Q: The target is a bacterial YPDG domain-containing protein.

Target sequence: MTYPDGSKDTVDVTVTVSEPDAPVVKDDESFAPEYEDGKGKPGEDAKVDAPKFTDKDGNSTTAPEGTKFAPGENAPEGVKVDEATGEITVPVSADAKPGDKITVPVVVTYPDGSKDTVDVTVTSQSLGSL

Starting minibinder: NLNYENLSIEELERLISYLYRRIRMLDRLLAQHGGSAVIRRIIRMIFKLIKKLMKILRRKRREAAEAAAAQ

Here is the predicted structure of the unmutated complex.
Amino acid sequence: MTYPDGSKDTVDVTVTVSEPDAPVVKDDESFAPEYEDGKGKPGEDAKVDAPKFTDKDGNSTTAPEGTKFAPGENAPEGVKVDEATGEITVPVSADAKPGDKITVPVVVTYPDGSKDTVDVTVTSQSLGSL
Amino acid sequence: NLNYENLSIEELERLISYLYRRIRMLDRLLAQHGGSAVIRRIIRMIFKLIKKLMKILRRKRREAAEAAAAQ
């Protein structure tokens, strides 16, 4: 059995280093946003805290720098989403009844341009949560 | 198309926990072997499934809270 003297050829190393099909991992494949649903009284603005993030291993983390938040398509009139923090302000109609739900779609746009969509629900409370 | 809507809140919580454990195991394999496109693809698929399950779980928790408040 004879091996050529070029068995130390760097070609094998180059082929190994250039492994095919190693795609770039997108931010929406590395982070998961989580909102807590909100509650509000009729005639007041409900506040929903900024989302928390978990990584793909299930650990608490922060969103990548430059992550932006916006209301999604068909967001209710008057809803505001803080572009930098994801904090939400939802006006609750003075005519809202206890148990009425306001659904807010939120789009999370990561620095690499990938996106997550999360629906947040604000439930109208009775005025006399006595 | 699997229908995860029939799972209970507890079943969804256990499944999500199991899937995260699978990702952590695969991440260790990936680190040991210098990166594999197949393993990375499996991890991406599992994490996308976790995100879907979390949306279902979130809705079911909301429905359960509403049912409790109506009592």

A: All structures and outcomes here are computed predictions, with no experimental check behind them.

Q: In the binder's second helix, K51 hydrogen-bonds to the backbone of target D28 and F31, rests against A32 and forms a salt bridge with D116. Is K51E likely to strengthen binding?

A: No, it probably weakens it, and the variant has no reliable placement on the target. Glutamate cannot donate those hydrogen bonds and would likely repel target D116. The starting design remains the template, meaning the best design so far.

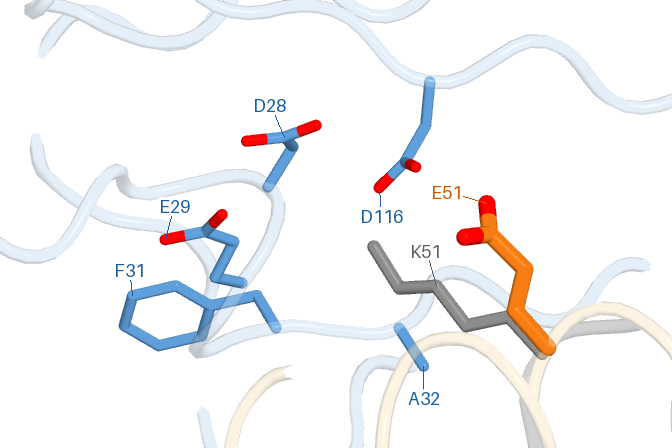
K51E overlaid on the template's pose, with the old side chain gray, the new one orange and target D28, F31 and D116 blue. Only one of the repeated predictions is pictured each time, with dashes for its possible hydrogen bonds; the text follows the consensus of the predictions, so the two can differ.

Q: Binder R24, in the first helix, touches target D57 and hydrogen-bonds to its backbone, while binder E66, in the second, pairs with target K101. Is R24K with E66L bad news for binding?

A: Yes, it is predicted to be bad news. The docking becomes uncertain. Lysine has less reach than arginine and leucine cannot form a salt bridge, so either edit could be responsible.

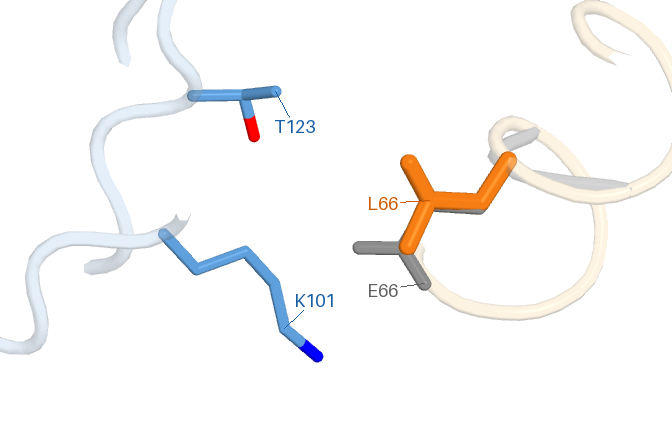
E66L overlaid on the template's pose, near target K101 and T123.

Q: Binder A37 has no steady contact, whereas binder F47 nestles among target E29 to A32, D55 and K56. Any binding benefit from A37N with F47W?

A: None, the pair is a predicted liability. No dependable pose emerges. Tryptophan may be too bulky for this site, though its effect cannot be separated from the asparagine's.

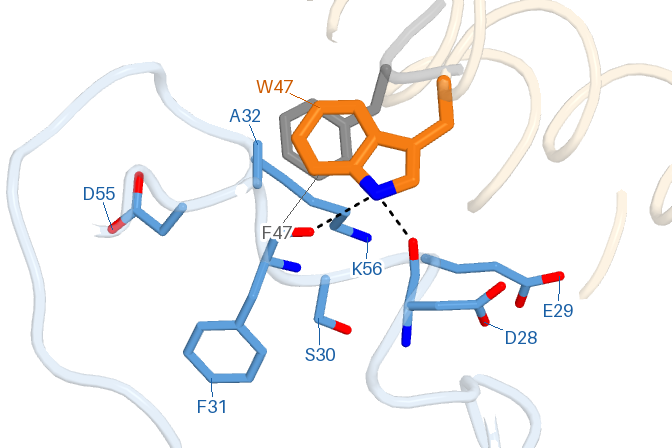
F47W beside target E29 to A32, D55 and K56.

Q: Binder R44, in the second helix, lies against target E29 in a salt bridge. Should R44I go into the affinity-maturation round?

A: Yes, it is predicted to boost binding greatly, and this variant becomes the template. Isoleucine still touches target E29 but gives up the charge pairing. A compact hydrophobic side chain may fit this surface better than a long, flexible one, especially with binder K48 available to pair with that glutamate.

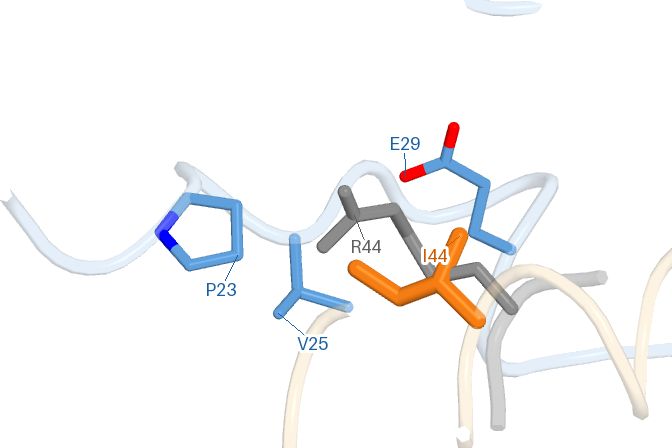
R44I near target P23, V25 and E29.

Q: Binder A37 now grazes target D21 and P23, and binder F47 keeps its contacts. Quick check on A37N with F47Y: gain, loss or wash?

A: A predicted loss. Binder N37 lies along target P20 to P23 and hydrogen-bonds to the P20 backbone, and binder R41 gains contacts nearby. Binder Y47 hydrogen-bonds to the backbone of target A32 but loses D55. Burying a hydroxyl may cost more than these additions repay, although neither edit is isolated.

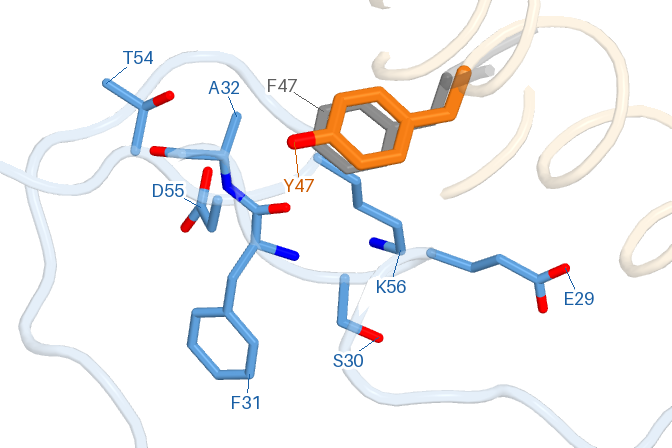
F47Y among target E29 to A32, D55 and K56.

Q: In the first helix, binder D27 forms a salt bridge with target K56 but sits near the like-charged target D57. Is D27M likely to strengthen binding?

A: No, it probably weakens it. Methionine leans on target D57, removing both the repulsion and the salt bridge. A hydrophobic side chain may be poorly suited to such a charged loop.

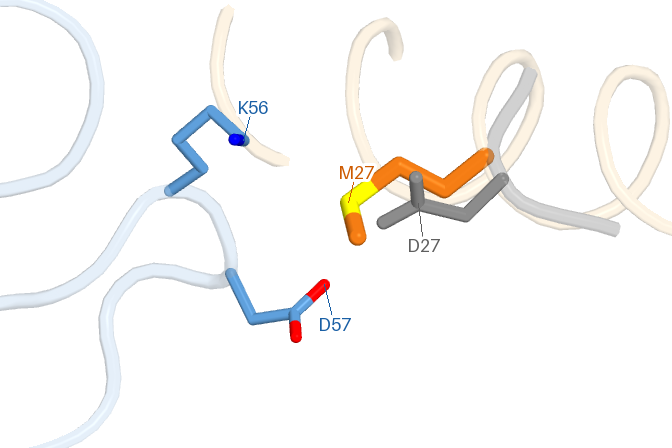
D27M beside target K56 and D57.

Q: Binder Y20, in the first helix, covers target K56, D57 and G58. Binder R58, in the second, contacts target Y35, hydrogen-bonds to the Y35 and D119 backbones and pairs with D37. Is Y20D with R58M bad news?

A: Yes, very bad news for predicted binding. The variant finds no convincing pose. It loses a ring at one site and a charged hydrogen-bond donor at another, and both losses could matter.

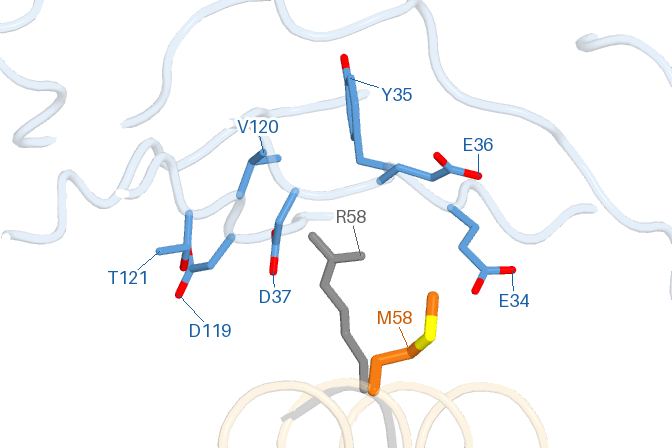
R58M overlaid on the template's pose, near target Y35, D37 and D119.

Q: Binder D27 pairs with target K56, which binder I43 only brushes. Any binding benefit from D27Q with I43L?

A: None, they are a large predicted liability. Binder Q27 hydrogen-bonds to target D57 in place of the salt bridge, binder L43 has no lasting contact, and binder R58 stops resting on target Y35. Losing the negative charge may contribute, but the contacts do not explain so large a drop.

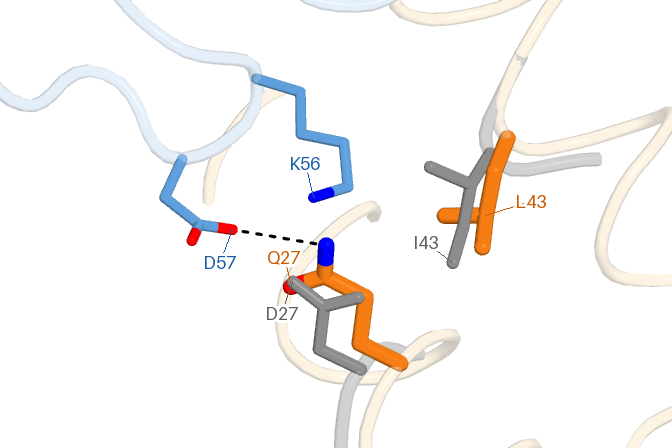
D27Q and I43L near target K56 and D57.

Q: Binder F47 sits between the target's E29 to A32 stretch and its D55 and K56. Should F47N go into affinity maturation?

A: No, it is expected to undermine binding severely. The binder no longer docks in a trustworthy way. Small, polar asparagine presumably cannot fill the space where the phenyl ring links two parts of the target.

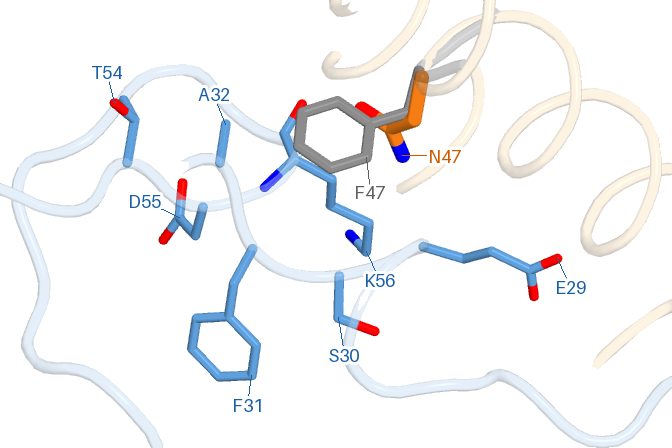
F47N overlaid on the template's pose, near target E29 to A32, D55 and K56.

Q: Binder S36, in the loop between the helices, has no steady contact, and binder K48 forms a salt bridge with target E29. S36Y with K48Y: gain, loss or wash?

A: A loss, by prediction. Neither tyrosine settles against the target, and binder R58 loses its packing against target Y35. The likeliest cost is leaving target E29 without its charged partner, though S36Y may contribute.

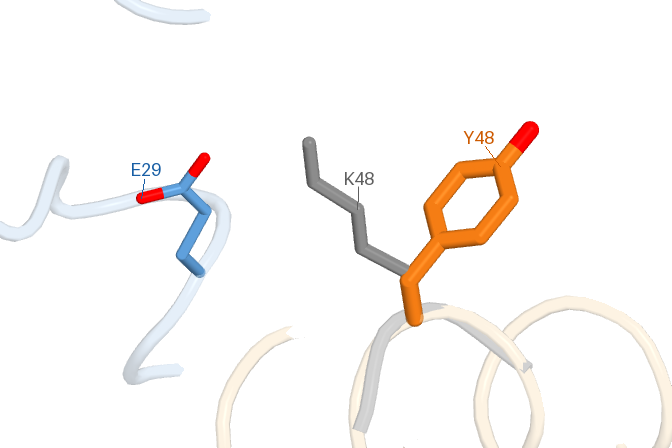
K48Y near target E29.

Q: Binder K51 engages target D116 and the D28 and F31 backbones, while binder R58 engages target Y35 and D37. Is K51R with R58E likely to strengthen binding?

A: No, it probably weakens it a great deal, leaving no credible pose. Glutamate would face the like-charged target D37. Arginine keeps the charge at binder position 51 but may not fit where lysine does, and the blame cannot be divided.

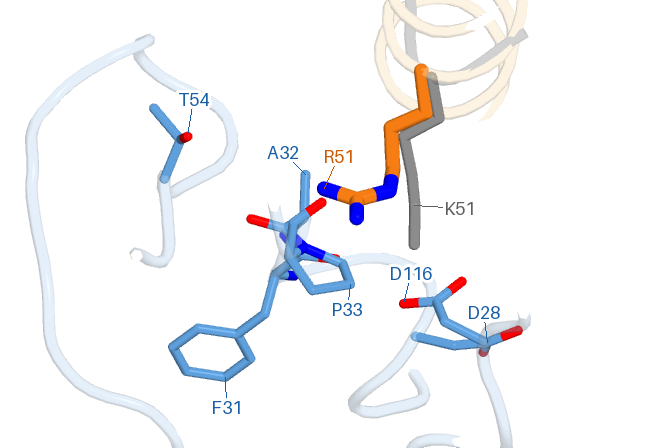
K51R overlaid on the template's pose, near target D28, F31 and D116.

Q: Near the binder's C-terminus, E66 touches target K101 and forms a salt bridge with it. Is E66A bad news?

A: No, it is predicted to be neither good nor bad, and the template stays. Alanine just skims target K101, and binder R58 loses its packing against target Y35. The salt bridge seems dispensable, perhaps because water competes for charges at the edge of an interface.

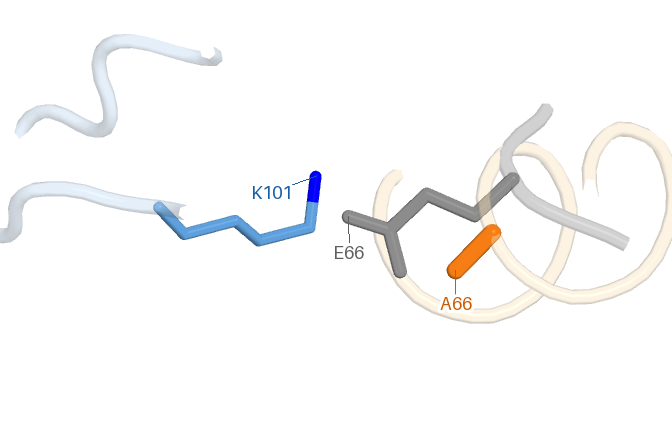
E66A beside target K101.

Q: Binder Y20 lies across the target's K56 to G58 loop. Any binding benefit from Y20K?

A: None, it is a predicted liability. Lysine makes no sustained contact, even with target D57 nearby. Binder R58's packing on target Y35 and binder E66's salt bridge also disappear. This loop seems to favor a flat ring over a flexible, charged chain.

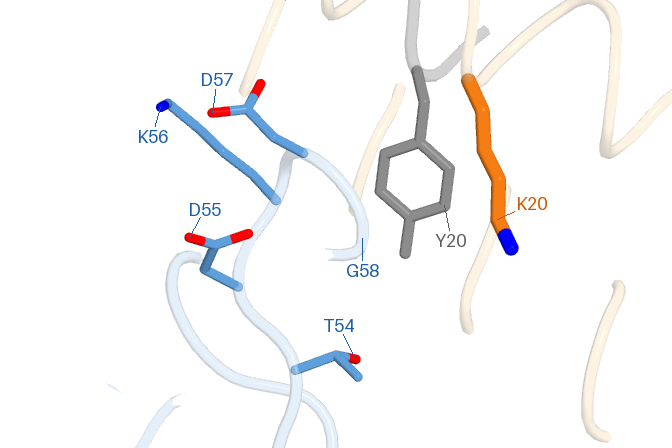
Y20K near target K56, D57 and G58.

Q: Should Y20F, at that same binder position over target K56 to G58, go into affinity maturation?

A: Yes, it is predicted to boost binding, and it joins R44I in the template. Phenylalanine keeps the loop contacts and adds target T54. Elsewhere, binder R41 meets target P23 and binder M54 meets target A32. The tyrosine showed no hydrogen bond to the target, so dropping its hydroxyl may let the ring settle more closely.

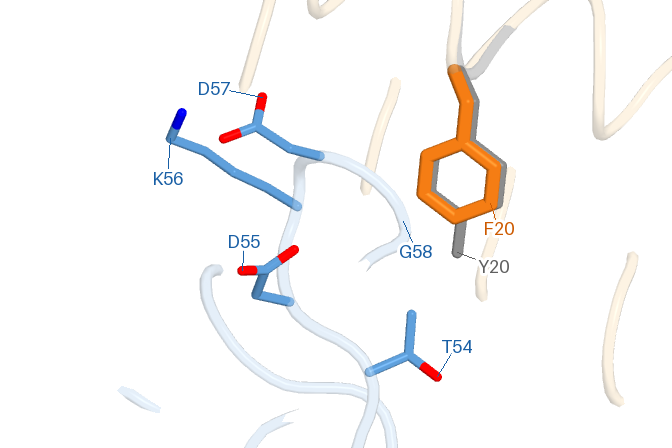
Y20F beside target T54 to G58.

Q: Binder D27 pairs with target K56 close to D57. Binder R41, in the second helix, touches target P23 and hydrogen-bonds to the D21 backbone. D27E with R41L: gain, loss or wash?

A: A predicted gain, and both edits enter the template. Binder E27 loses the salt bridge yet stays near target D57, and binder L41 has no steady contact, so the contacts do not explain the improvement. Both residues favor helices and might stabilize the binder, but neither can be credited alone.

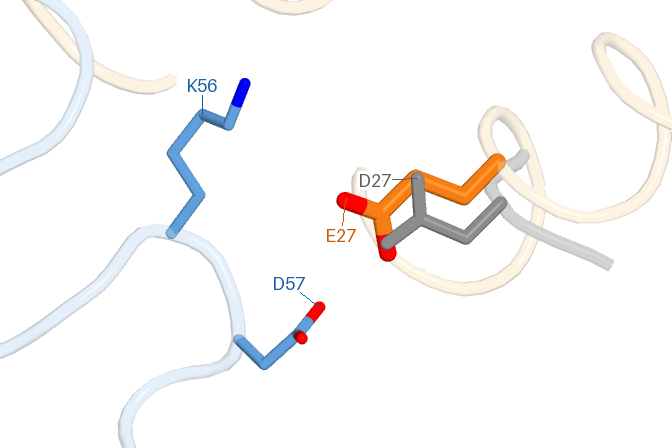
D27E near target K56 and D57.

Q: Neither binder L29, in the first helix, nor binder R40, in the second, touches the target consistently. Is L29M with R40S likely to strengthen binding?

A: Yes, likely, and both are carried into the template. Binder M29 still makes no regular contact, while binder S40 rests against target P23. A smaller side chain may let the helix approach that proline, though the methionine could help indirectly.

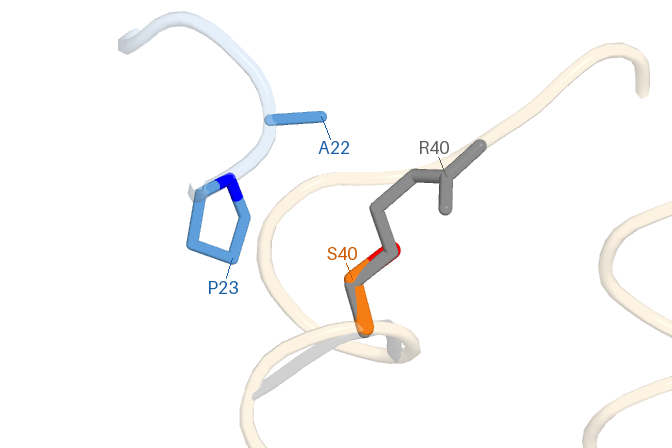
R40S beside target A22 and P23.

Q: Binder F20 covers target K56 to G58. Binder R58 lies against target Y35 and E36, hydrogen-bonds to the Y35 backbone and pairs with D37. Is F20Y with R58M bad news?

A: Yes, the predicted harm is large. Binder Y20 keeps the loop contacts, but binder M58 touches only target E34. Binder R24 also stops packing against target D57, and binder M54 leaves target A32 and E34. Tyrosine already trailed phenylalanine, but losing arginine's salt bridge and hydrogen bond plausibly adds much of the damage.

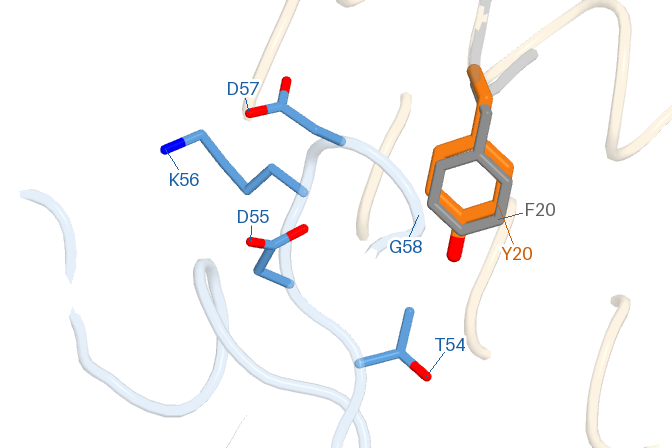
F20Y beside target T54 to G58.

Q: Binder K51 still reaches target D116, A32 and the backbone of D28 and F31. Any binding benefit from K51D?

A: None, it is a severe predicted liability, with no well-defined pose. As with glutamate, a negative charge probably clashes with target D116 and the backbone oxygens that suit lysine.

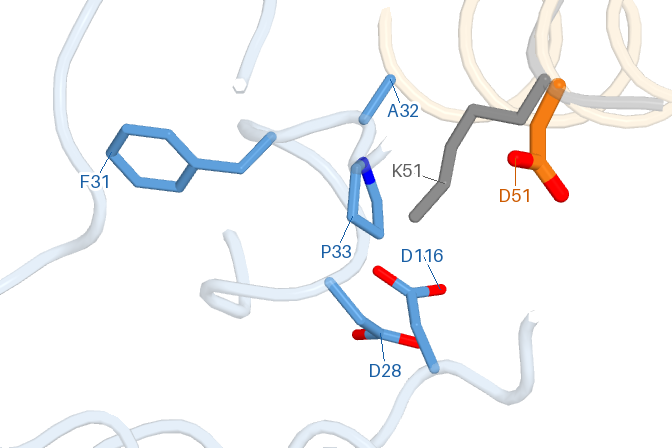
K51D overlaid on the template's pose, near target D28, F31 and D116.

Q: Which design is best overall?

A: The template carrying Y20F, D27E, L29M, R40S, R41L and R44I. It has a confidently modelled interface and is predicted to bind far better than the start.

Final sequence: NLNYENLSIEELERLISYLFRRIRMLERMLAQHGGSAVISLIIIMIFKLIKKLMKILRRKRREAAEAAAAQ

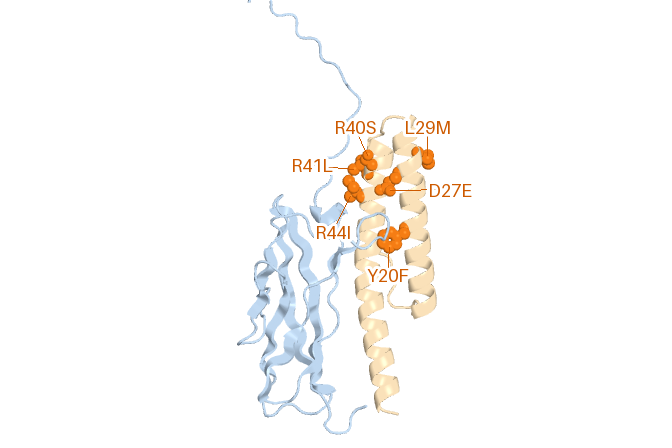
The final complex, with the target pale blue, the binder pale orange and the changed side chains as orange spheres.

Q: What does this target want from a binder?

A: The predictions favor phenylalanine at binder position 47, between target E29 to A32 and K56, and at position 20, over the target's K56 to G58 loop. They also favor compact, uncharged side chains near target P23. In the final design, binder S40, L41 and I44 all touch that proline, with I44 reaching target V25 and E29 as well. Of these three, only I44 shows a benefit on its own.

Positive charges appear useful where they meet target acids and backbone oxygens: binder K51 at target D116, D28 and F31, and, on the evidence of paired edits, binder R58 at target D37 and binder K48 at target E29. Binder position 27 fares best with an acid, although its salt bridge is not retained, and position 66 tolerates alanine.

The predictions argue against acids at binder position 51, a small polar residue at 47, lysine at 20 and methionine at 27. Variants that enlarge binder F47 or replace binder R58 also fare worse, though always with a second edit present.